# Fitting a two-helix minibinder to a DUF4440 protein

The binder covers a surface made of a short helix, neighbouring strands and several loops, where acidic side chains lie among small and nonpolar ones. This surface belongs to the target, a DUF4440 domain-containing protein from Actinomycetes.

Target sequence: MVDLTLDRLLDLERQGWDALCRSTGGAHYGDLMTRVALMVLVDGSVLDRDAVVASLDGAPPWDSYELHDVRRVGLGEGAAALVYRARAVRGDEAPFVALMASTYVVVDGEPRLALYQQTTATHGS

Starting binder, 64 residues: GLSKSELRSILRRAFVREFNRIKRDAIANGDDDDDELSPATQRKLRALARAYHKGQREIYNLPQ

The two are predicted to dock like this:
């Protein structure tokens, strides 16, 4: 479980999105994030682990998601990032679309999320 | 006229601002550290989280 391959990173990222679809994102990311990890969201919010846990425990779930253009960025031994385009839908709301970067590190033999970043996908509009 | 997405963003930004302020105030008063928050601070953060979740549900239930 110390190998941060593309397939492993993608599996970890899908588990997170699945948790958001089941409204269990607070528990999921609370276990996955390192103590000092941050989420940097497209709306300009920056959340630490405690804020992520608090904010995701009651959030309305996504109905579904798609991940596209997935690639891995190696960051040396025990660290790598997954970069991709996400599309997620909930009810009649406009789809959420963002470029995503999730940085994982190995801590005590387990993958942990160190940084989670959303970038607007509207740059070329 | 704000969309649900715009309302959610406004609500989240307000939540994060207040969440961070409560933690900074607790640190400045010397009653907290990186690993453990005082019971008083924890109560404030739980109340904030409840208000945030209530707002999220209200947005979800708005007409389409």
């Amino acid at each position: 479980m110390v190998d941060l391959t593309l397939d492993r990173l993608l599996d970890l990222e899908r588990q997170g999105w699945d948790a958001l679809c089941r409204s269990t994102g607070g528990a999921h990311y609370g276990d996955l994030m390192t103590r000092v990890a941050l989420m940097v969201l497209v709306d300009g919010s920056v959340l630490d682990r405690d804020a992520v846990v608090a904010s995701l425990d009651g959030a309305p779930p996504w109905d579904s998601y798609e991940l596209h253009d997935v690639r891995r960025v190696g960051l040396g031994e025990g660290a790598a990032a997954l970069v991709y385009r996400a599309r997620a839908v909930r009810g009649d709301e406009a789809p959420f679309v963002a470029l995503m970067a999730s940085t994982y590190v190995v801590v005590d033999g387990e993958p942990r999320l160190a940084l989670y970043q959303q970038t607007t996908a509207t740059h070329g509009s | 006229g704000l969309s649900k997405s715009e309302l959610r963003s406004i609500l989240r930004r307000a939540f994060v601002r207040e969440f961070n302020r409560i933690k900074r105030d607790a640190i400045a008063n010397g009653d907290d550290d990186d690993d453990e928050l005082s019971p008083a601070t924890q109560r404030k953060l739980r109340a904030l989280a409840r208000a945030y979740h209530k707002g999220q549900r209200e947005i979800y239930n708005l007409p389409q």

All structures and changes in binding described here are computed, not measured. Each mutant is made from, and compared with, the best design so far, called the working design. Mutations are always in the binder.

## Helix 1 and the target's strands and loops

The first mutant combines Lys4Phe, Arg12Gln and Phe15Tyr. Lys4 touches target Glu93 and Phe15 touches target Ser55, while Arg12 lies against target Leu41 and Ser45 and forms a salt bridge with Asp43. The variant is predicted to be strongly affinity-lowering. No reliable bound structure emerges. Losing the salt bridge may contribute, but the mutations cannot be judged separately.

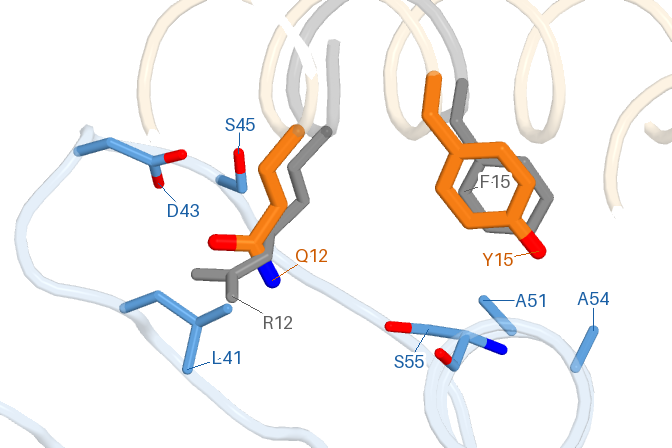
Arg12Gln and Phe15Tyr near target Leu41, Asp43 and Ser55, with old side chains gray, new ones orange and target residues blue. Here and below, any dashes link polar atoms that lie close in one sampled model; some don't hold up in repeat predictions, and the text doesn't count them.

Here Arg12Tyr, Arg13Gln and Phe15Met are examined. Both arginines engage target Asp43, Arg13 through a hydrogen bond to its backbone, and Phe15 meets target Ser55. Predicted binding is greatly diminished. The binder cannot be placed with confidence, perhaps because neutral residues complement the aspartate poorly.

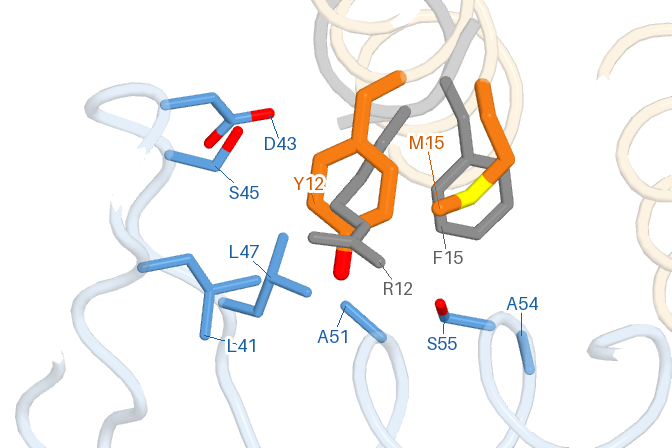
Arg12Tyr and Phe15Met beside target Asp43, Ser45 and Ser55.

The binder is next altered by Arg8Pro, Ala49Trp and Gln56Thr. Arg8 pairs with target Glu93, close to the like charge of Arg90; in helix 2, Ala49 touches target Ala54 and Gln56 touches Pro60. The modelled grip is loosened sharply, leaving no dependable pose. Proline could disrupt helix 1, and tryptophan may be too large for an alanine's place.

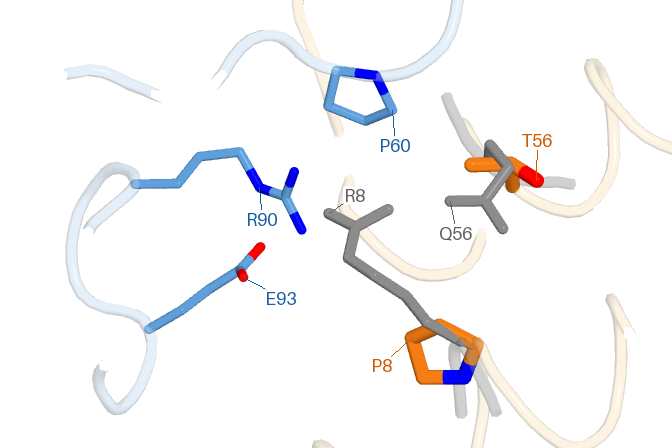
Arg8Pro and Gln56Thr with target Pro60, Arg90 and Glu93.

Arg8Met, Asp34Tyr and Gln64Lys change the partner of target Glu93 and two loop residues: Asp34 grazes target Arg35, and Gln64 rests on target Asp92. Following these mutations, the complex is predicted to be less stable. Met8 hardly reaches Glu93, and Arg12 loses contact with target Ser45. Tyr34 now meets target Asp50 and Lys64 stays on Asp92, but these contacts apparently fail to offset the lost salt bridge.

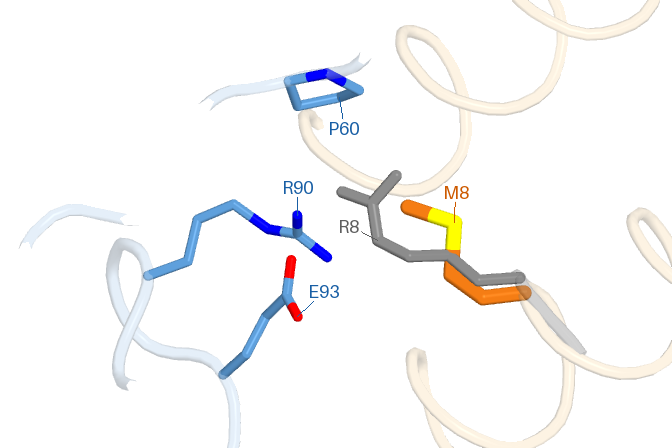
Arg8Met near target Pro60, Arg90 and Glu93.

## Around the target's short helix

Arg13Glu, Phe15Ala and His53Tyr affect both helices. Arg13 bonds to the backbone of target Asp43 and Phe15 touches target Ser55; His53 hydrogen-bonds to the backbone of target Ala54 and contacts Ser55 and Gly58. Predicted binding deteriorates steeply against the working design. With no trustworthy structure, one can only suspect repulsion between Glu13 and Asp43, or a gap left by the phenyl ring.

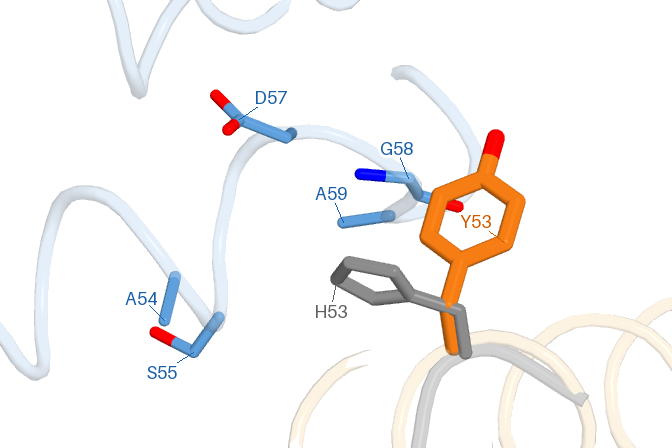
His53Tyr, laid onto the earlier design's pose, beside target Ala54, Ser55 and Gly58.

Another variant carries Arg12Glu, Phe19Leu, Lys23Trp and Ala49Gln. Arg12 pairs with target Asp43, and Lys23 with Asp48 and Asp50. Phe19 covers target Asp50, Ala51 and Ala54, the last also touched by Ala49. The combination is computed to be strongly affinity-lowering, and its binding mode is unresolved. Removing two positive charges and adding a negative one probably suits this acidic surface badly.

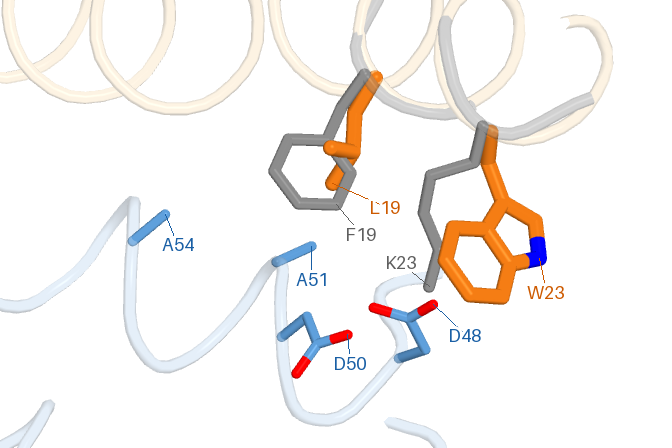
Phe19Leu and Lys23Trp, laid onto the earlier design's pose, near target Asp48, Asp50, Ala51 and Ala54.

Consider now Ser9Gly, His53Phe and Gln56Met. Ser9 touches target Asp43, His53 bonds to the backbone of target Ala54, and Gln56 lies on target Pro60. Predicted binding is enhanced, and this mutant becomes the working design.

Phe53 gives up the hydrogen bond and lies across target Ser55, Asp57 and Gly58. Met56 moves onto Gly58, while Gly9 only brushes Asp43. Elsewhere, Arg8 gains target Pro60 and Arg13 gains Gly44, whereas Tyr60 loses target Arg90 and Gln64 largely leaves Asp92. Glycine leaves its backbone exposed, so nonpolar side chains may fit closely over Gly58, although no single mutation can be credited.

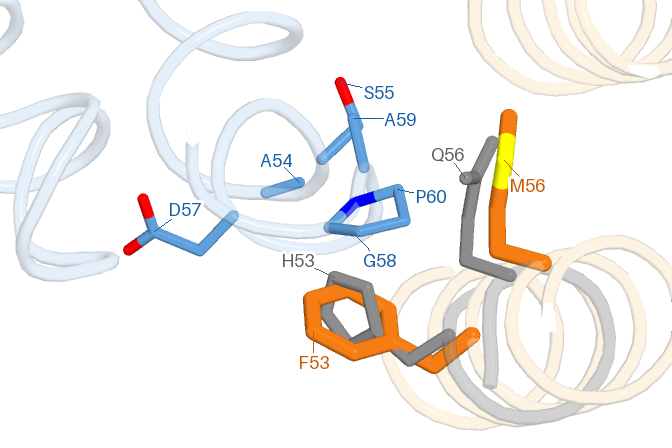
His53Phe and Gln56Met beside target Ser55, Asp57, Gly58 and Pro60.

The binder is then altered by Ser5Ala, Leu37Phe, Tyr52Phe and Tyr60Lys. Ser5 and Leu37 make no lasting target contact; Tyr52 touches target Ser55, and Tyr60 touches Pro60. The predicted grip tightens, and all four mutations enter the working design.

Phe52 keeps Ser55 and also reaches target Gly58, suggesting that the ring sits closer without its hydroxyl. Lys60 retains Pro60 and adds positive charge toward an acidic target. Ala5 and Phe37 remain off the interface, so any contribution from them is presumably indirect.

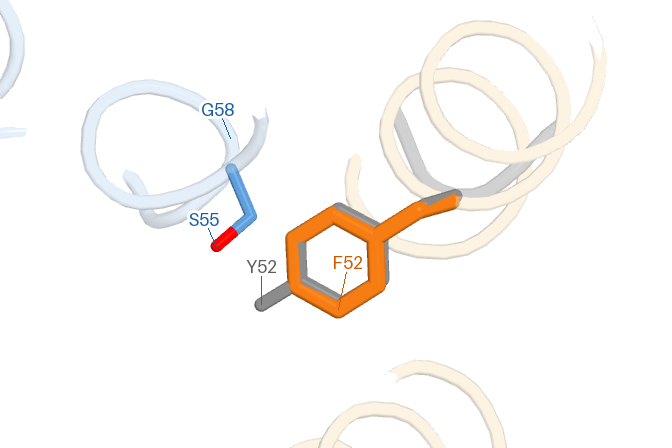
Tyr52Phe with target Ser55 and Gly58.

## The face of helix 1 and positions beyond it

Lys4Phe, Arg13Val and Phe15Leu replace residues that contact, respectively, target Glu93, Asp43 with Gly44, and Ser55. With these mutations, the complex is expected to be far less stable, and no convincing arrangement is found. Valine cannot supply arginine's side-chain hydrogen bonds and is less suited to a helix, either of which might matter.

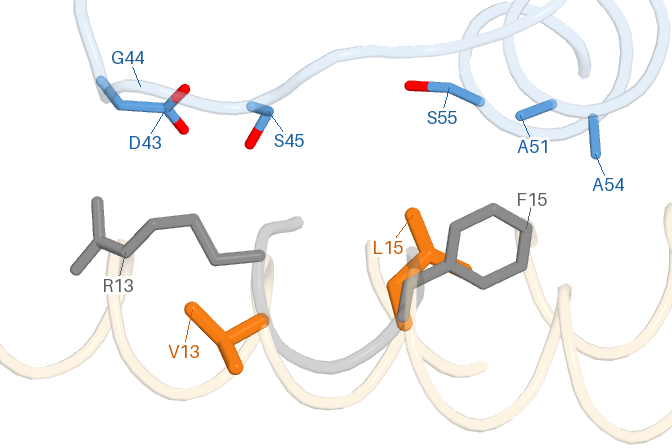
Arg13Val and Phe15Leu near target Asp43, Gly44 and Ser55.

Asn20Ser, Glu36Gly and Arg46Ala change helix 1, the connecting loop and helix 2 at sites without persistent target contacts. Predicted binding holds about steady, and the working design is kept. The new residues also stay clear of the target, which probably explains the tolerance.

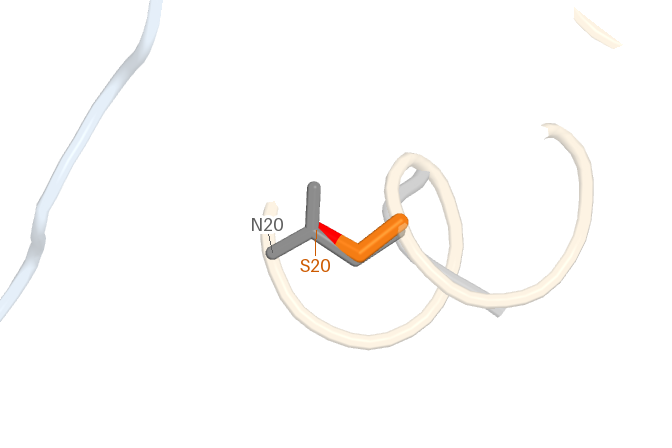
Asn20Ser, with no target residue close enough to be drawn.

The variant with Lys4Thr, Val16Gln, Asp34Asn and Asp35Asn changes the contact of Lys4 with target Glu93 and that of Val16 with target Leu47; neither aspartate steadily touches the target. It is predicted to be strongly affinity-lowering. No firm pose results. Placing a polar amide against leucine is a plausible cause, though not an isolated one.

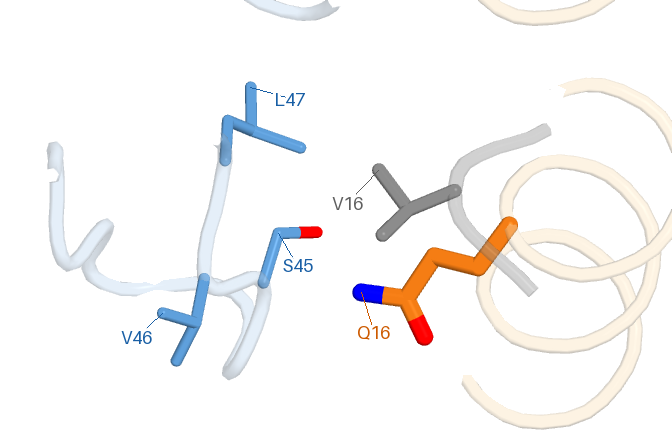
Val16Gln beside target Ser45, Val46 and Leu47.

## The loops bearing target Pro60 and Glu93

Here Arg8Tyr is examined with the reversions Phe53His and Lys60Tyr. Arg8 pairs with target Glu93 near Arg90 and, like Lys60, touches target Pro60; Phe53 covers target Ser55, Asp57 and Gly58. Predicted binding is essentially unaffected, so the working design stands.

Tyr8 lies against Pro60, Arg90 and Glu93 and hydrogen-bonds to Glu93. His53 regains the Ala54 backbone bond and still touches Gly58, and Tyr60 rests on Pro60. Ala49 also settles against target Ala54, and Met56 against Ala59. Tyrosine may replace the salt bridge with a hydrogen bond while avoiding repulsion from Arg90, but gains and losses could be cancelling.

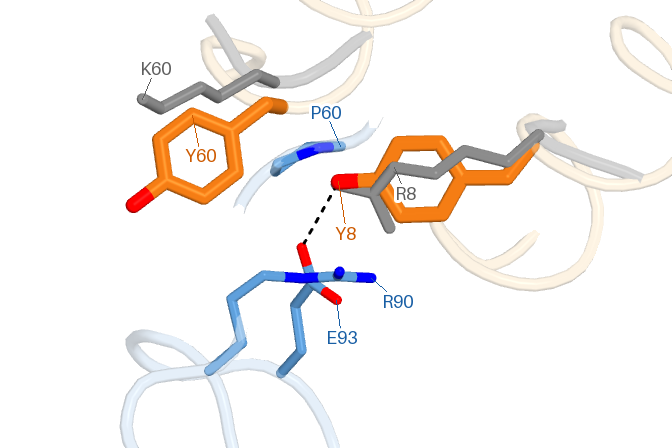
Arg8Tyr and Lys60Tyr with target Pro60, Arg90 and Glu93.

The binder is altered by Arg8His, Phe15Leu, Lys23Gln and Ala49Asp. Arg8 and Lys23 form salt bridges with the target's Glu93 and its Asp48 and Asp50, respectively; Phe15 touches target Ser55, and Ala49 skims Ala54. The computed grip is much loosened, with no credible pose. Lost charge pairing is one likely factor.

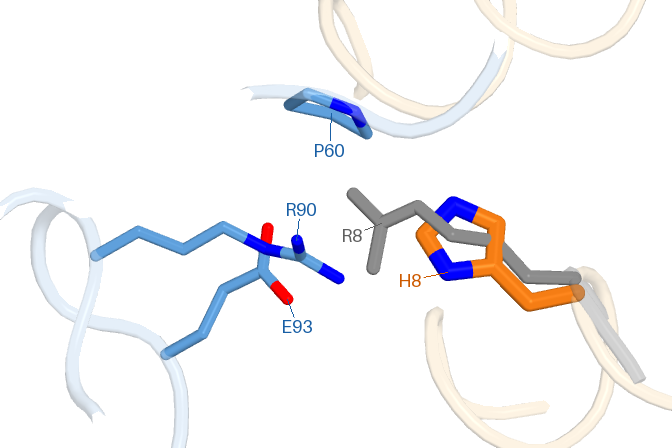
Arg8His, laid onto the earlier design's pose, near target Pro60, Arg90 and Glu93.

## The target's aspartates and their neighbours

Arg12Lys, Lys23Leu and Gln64Met replace the partner of target Asp43, the partner of Asp48 and Asp50, and a residue that just reaches Asp92. Afterwards the modelled complex is far less stable and its geometry uncertain. Lysine keeps the charge at position 12 but lacks arginine's broad guanidinium group; alternatively, the loss of Lys23 could account for the result.

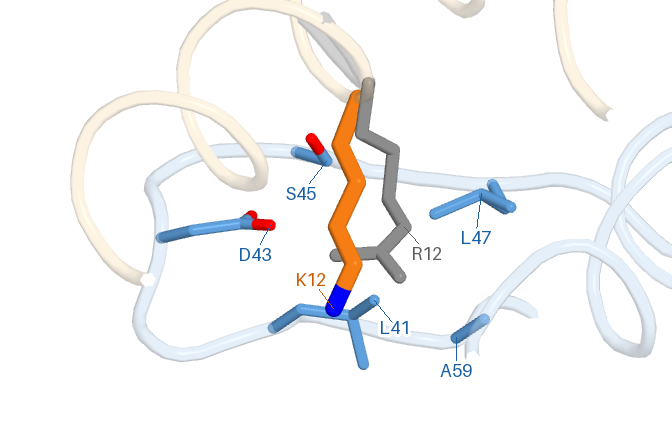
Arg12Lys, laid onto the earlier design's pose, beside target Leu41, Asp43 and Ser45.

Lys4Gln, Arg13Lys, Phe19Leu and Asp34Asn are fairly conservative exchanges. Lys4 touches target Glu93, Arg13 engages Asp43 and Gly44, Phe19 covers Asp50, Ala51 and Ala54, and Asp34 has no steady target partner. Predicted binding deteriorates greatly, and the binder finds no well-defined position. Side-chain shape may matter here as well as charge or hydrophobicity.

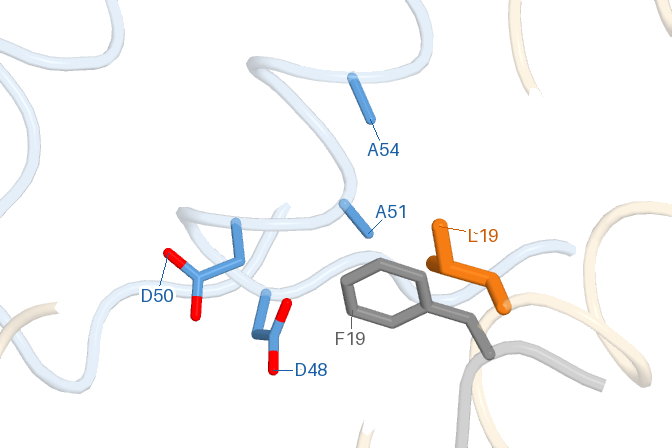
Phe19Leu near target Asp48, Asp50, Ala51 and Ala54.

## Target Ser55 and its surroundings

In the variant with Arg8Lys, Phe15Met, Phe52Ile and Lys60Arg, two basic residues touching target Pro60 are exchanged, Arg8 being also the partner of Glu93. Both phenylalanines lie on target Ser55, and Phe52 reaches Gly58. The set is predicted to be strongly affinity-lowering. No reliable complex is obtained; since charge is preserved, suspicion falls on the missing rings.

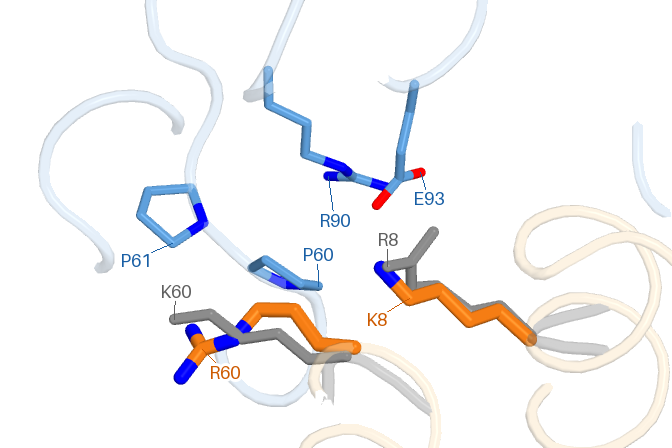
Arg8Lys and Lys60Arg, laid onto the earlier design's pose, near target Pro60, Arg90 and Glu93.

Here Phe15Lys, Phe19Ala, Asp35Glu and Met56Ala are examined. Phe15 touches target Ser55, Phe19 spans Asp50, Ala51 and Ala54, and Met56 covers Gly58; Asp35 makes no lasting target contact. Predicted binding is severely diminished, and the pose is undetermined. The mutations probably strip away much of the nonpolar cover over the target's helix.

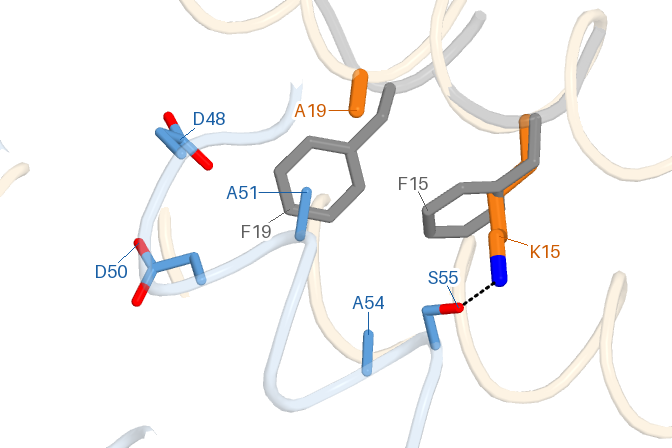
Phe15Lys and Phe19Ala beside target Asp50, Ala51, Ala54 and Ser55.

## What this target wants from a binder

The best design carries Ser5Ala, Ser9Gly, Leu37Phe, Tyr52Phe, His53Phe, Gln56Met and Tyr60Lys. It is predicted to bind far better than the starting binder, through a confidently modelled interface.

Final sequence: GLSKAELRGILRRAFVREFNRIKRDAIANGDDDDDEFSPATQRKLRALARAFFKGMREIKNLPQ

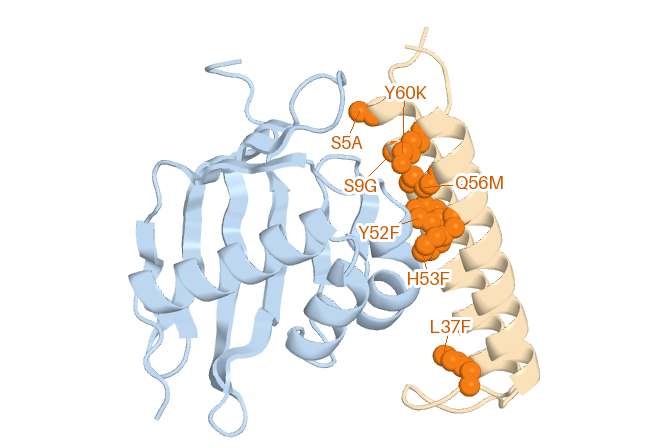
The whole final complex, with the target pale blue, the binder pale orange and side chains that differ from the start as orange spheres.

The predictions favor basic residues along helix 1 facing the target's acids: Lys4 at Glu93, Arg12 and Arg13 at Asp43, and Lys23 at Asp48 and Asp50. Position 8 suits arginine, or possibly tyrosine, as a polar partner for target Glu93.

They also favor broad nonpolar side chains over the target's short helix: Phe19 on Ala51 and Ala54, Phe15 and Phe52 on Ser55, and Phe53 and Met56 on Gly58. Val16 supplies a nonpolar partner for target Leu47. Histidine at 53 and tyrosine at 60 appear workable alongside Tyr8, and positions 20, 36 and 46 tolerate smaller residues.

The computed results argue against acidic residues facing the target's aspartates, proline within helix 1, and replacing Phe15 or Phe19. Even exchanging arginine for lysine at 8, 12 or 13 warrants caution. Because every mutant carries several mutations, these preferences are inferences from combinations.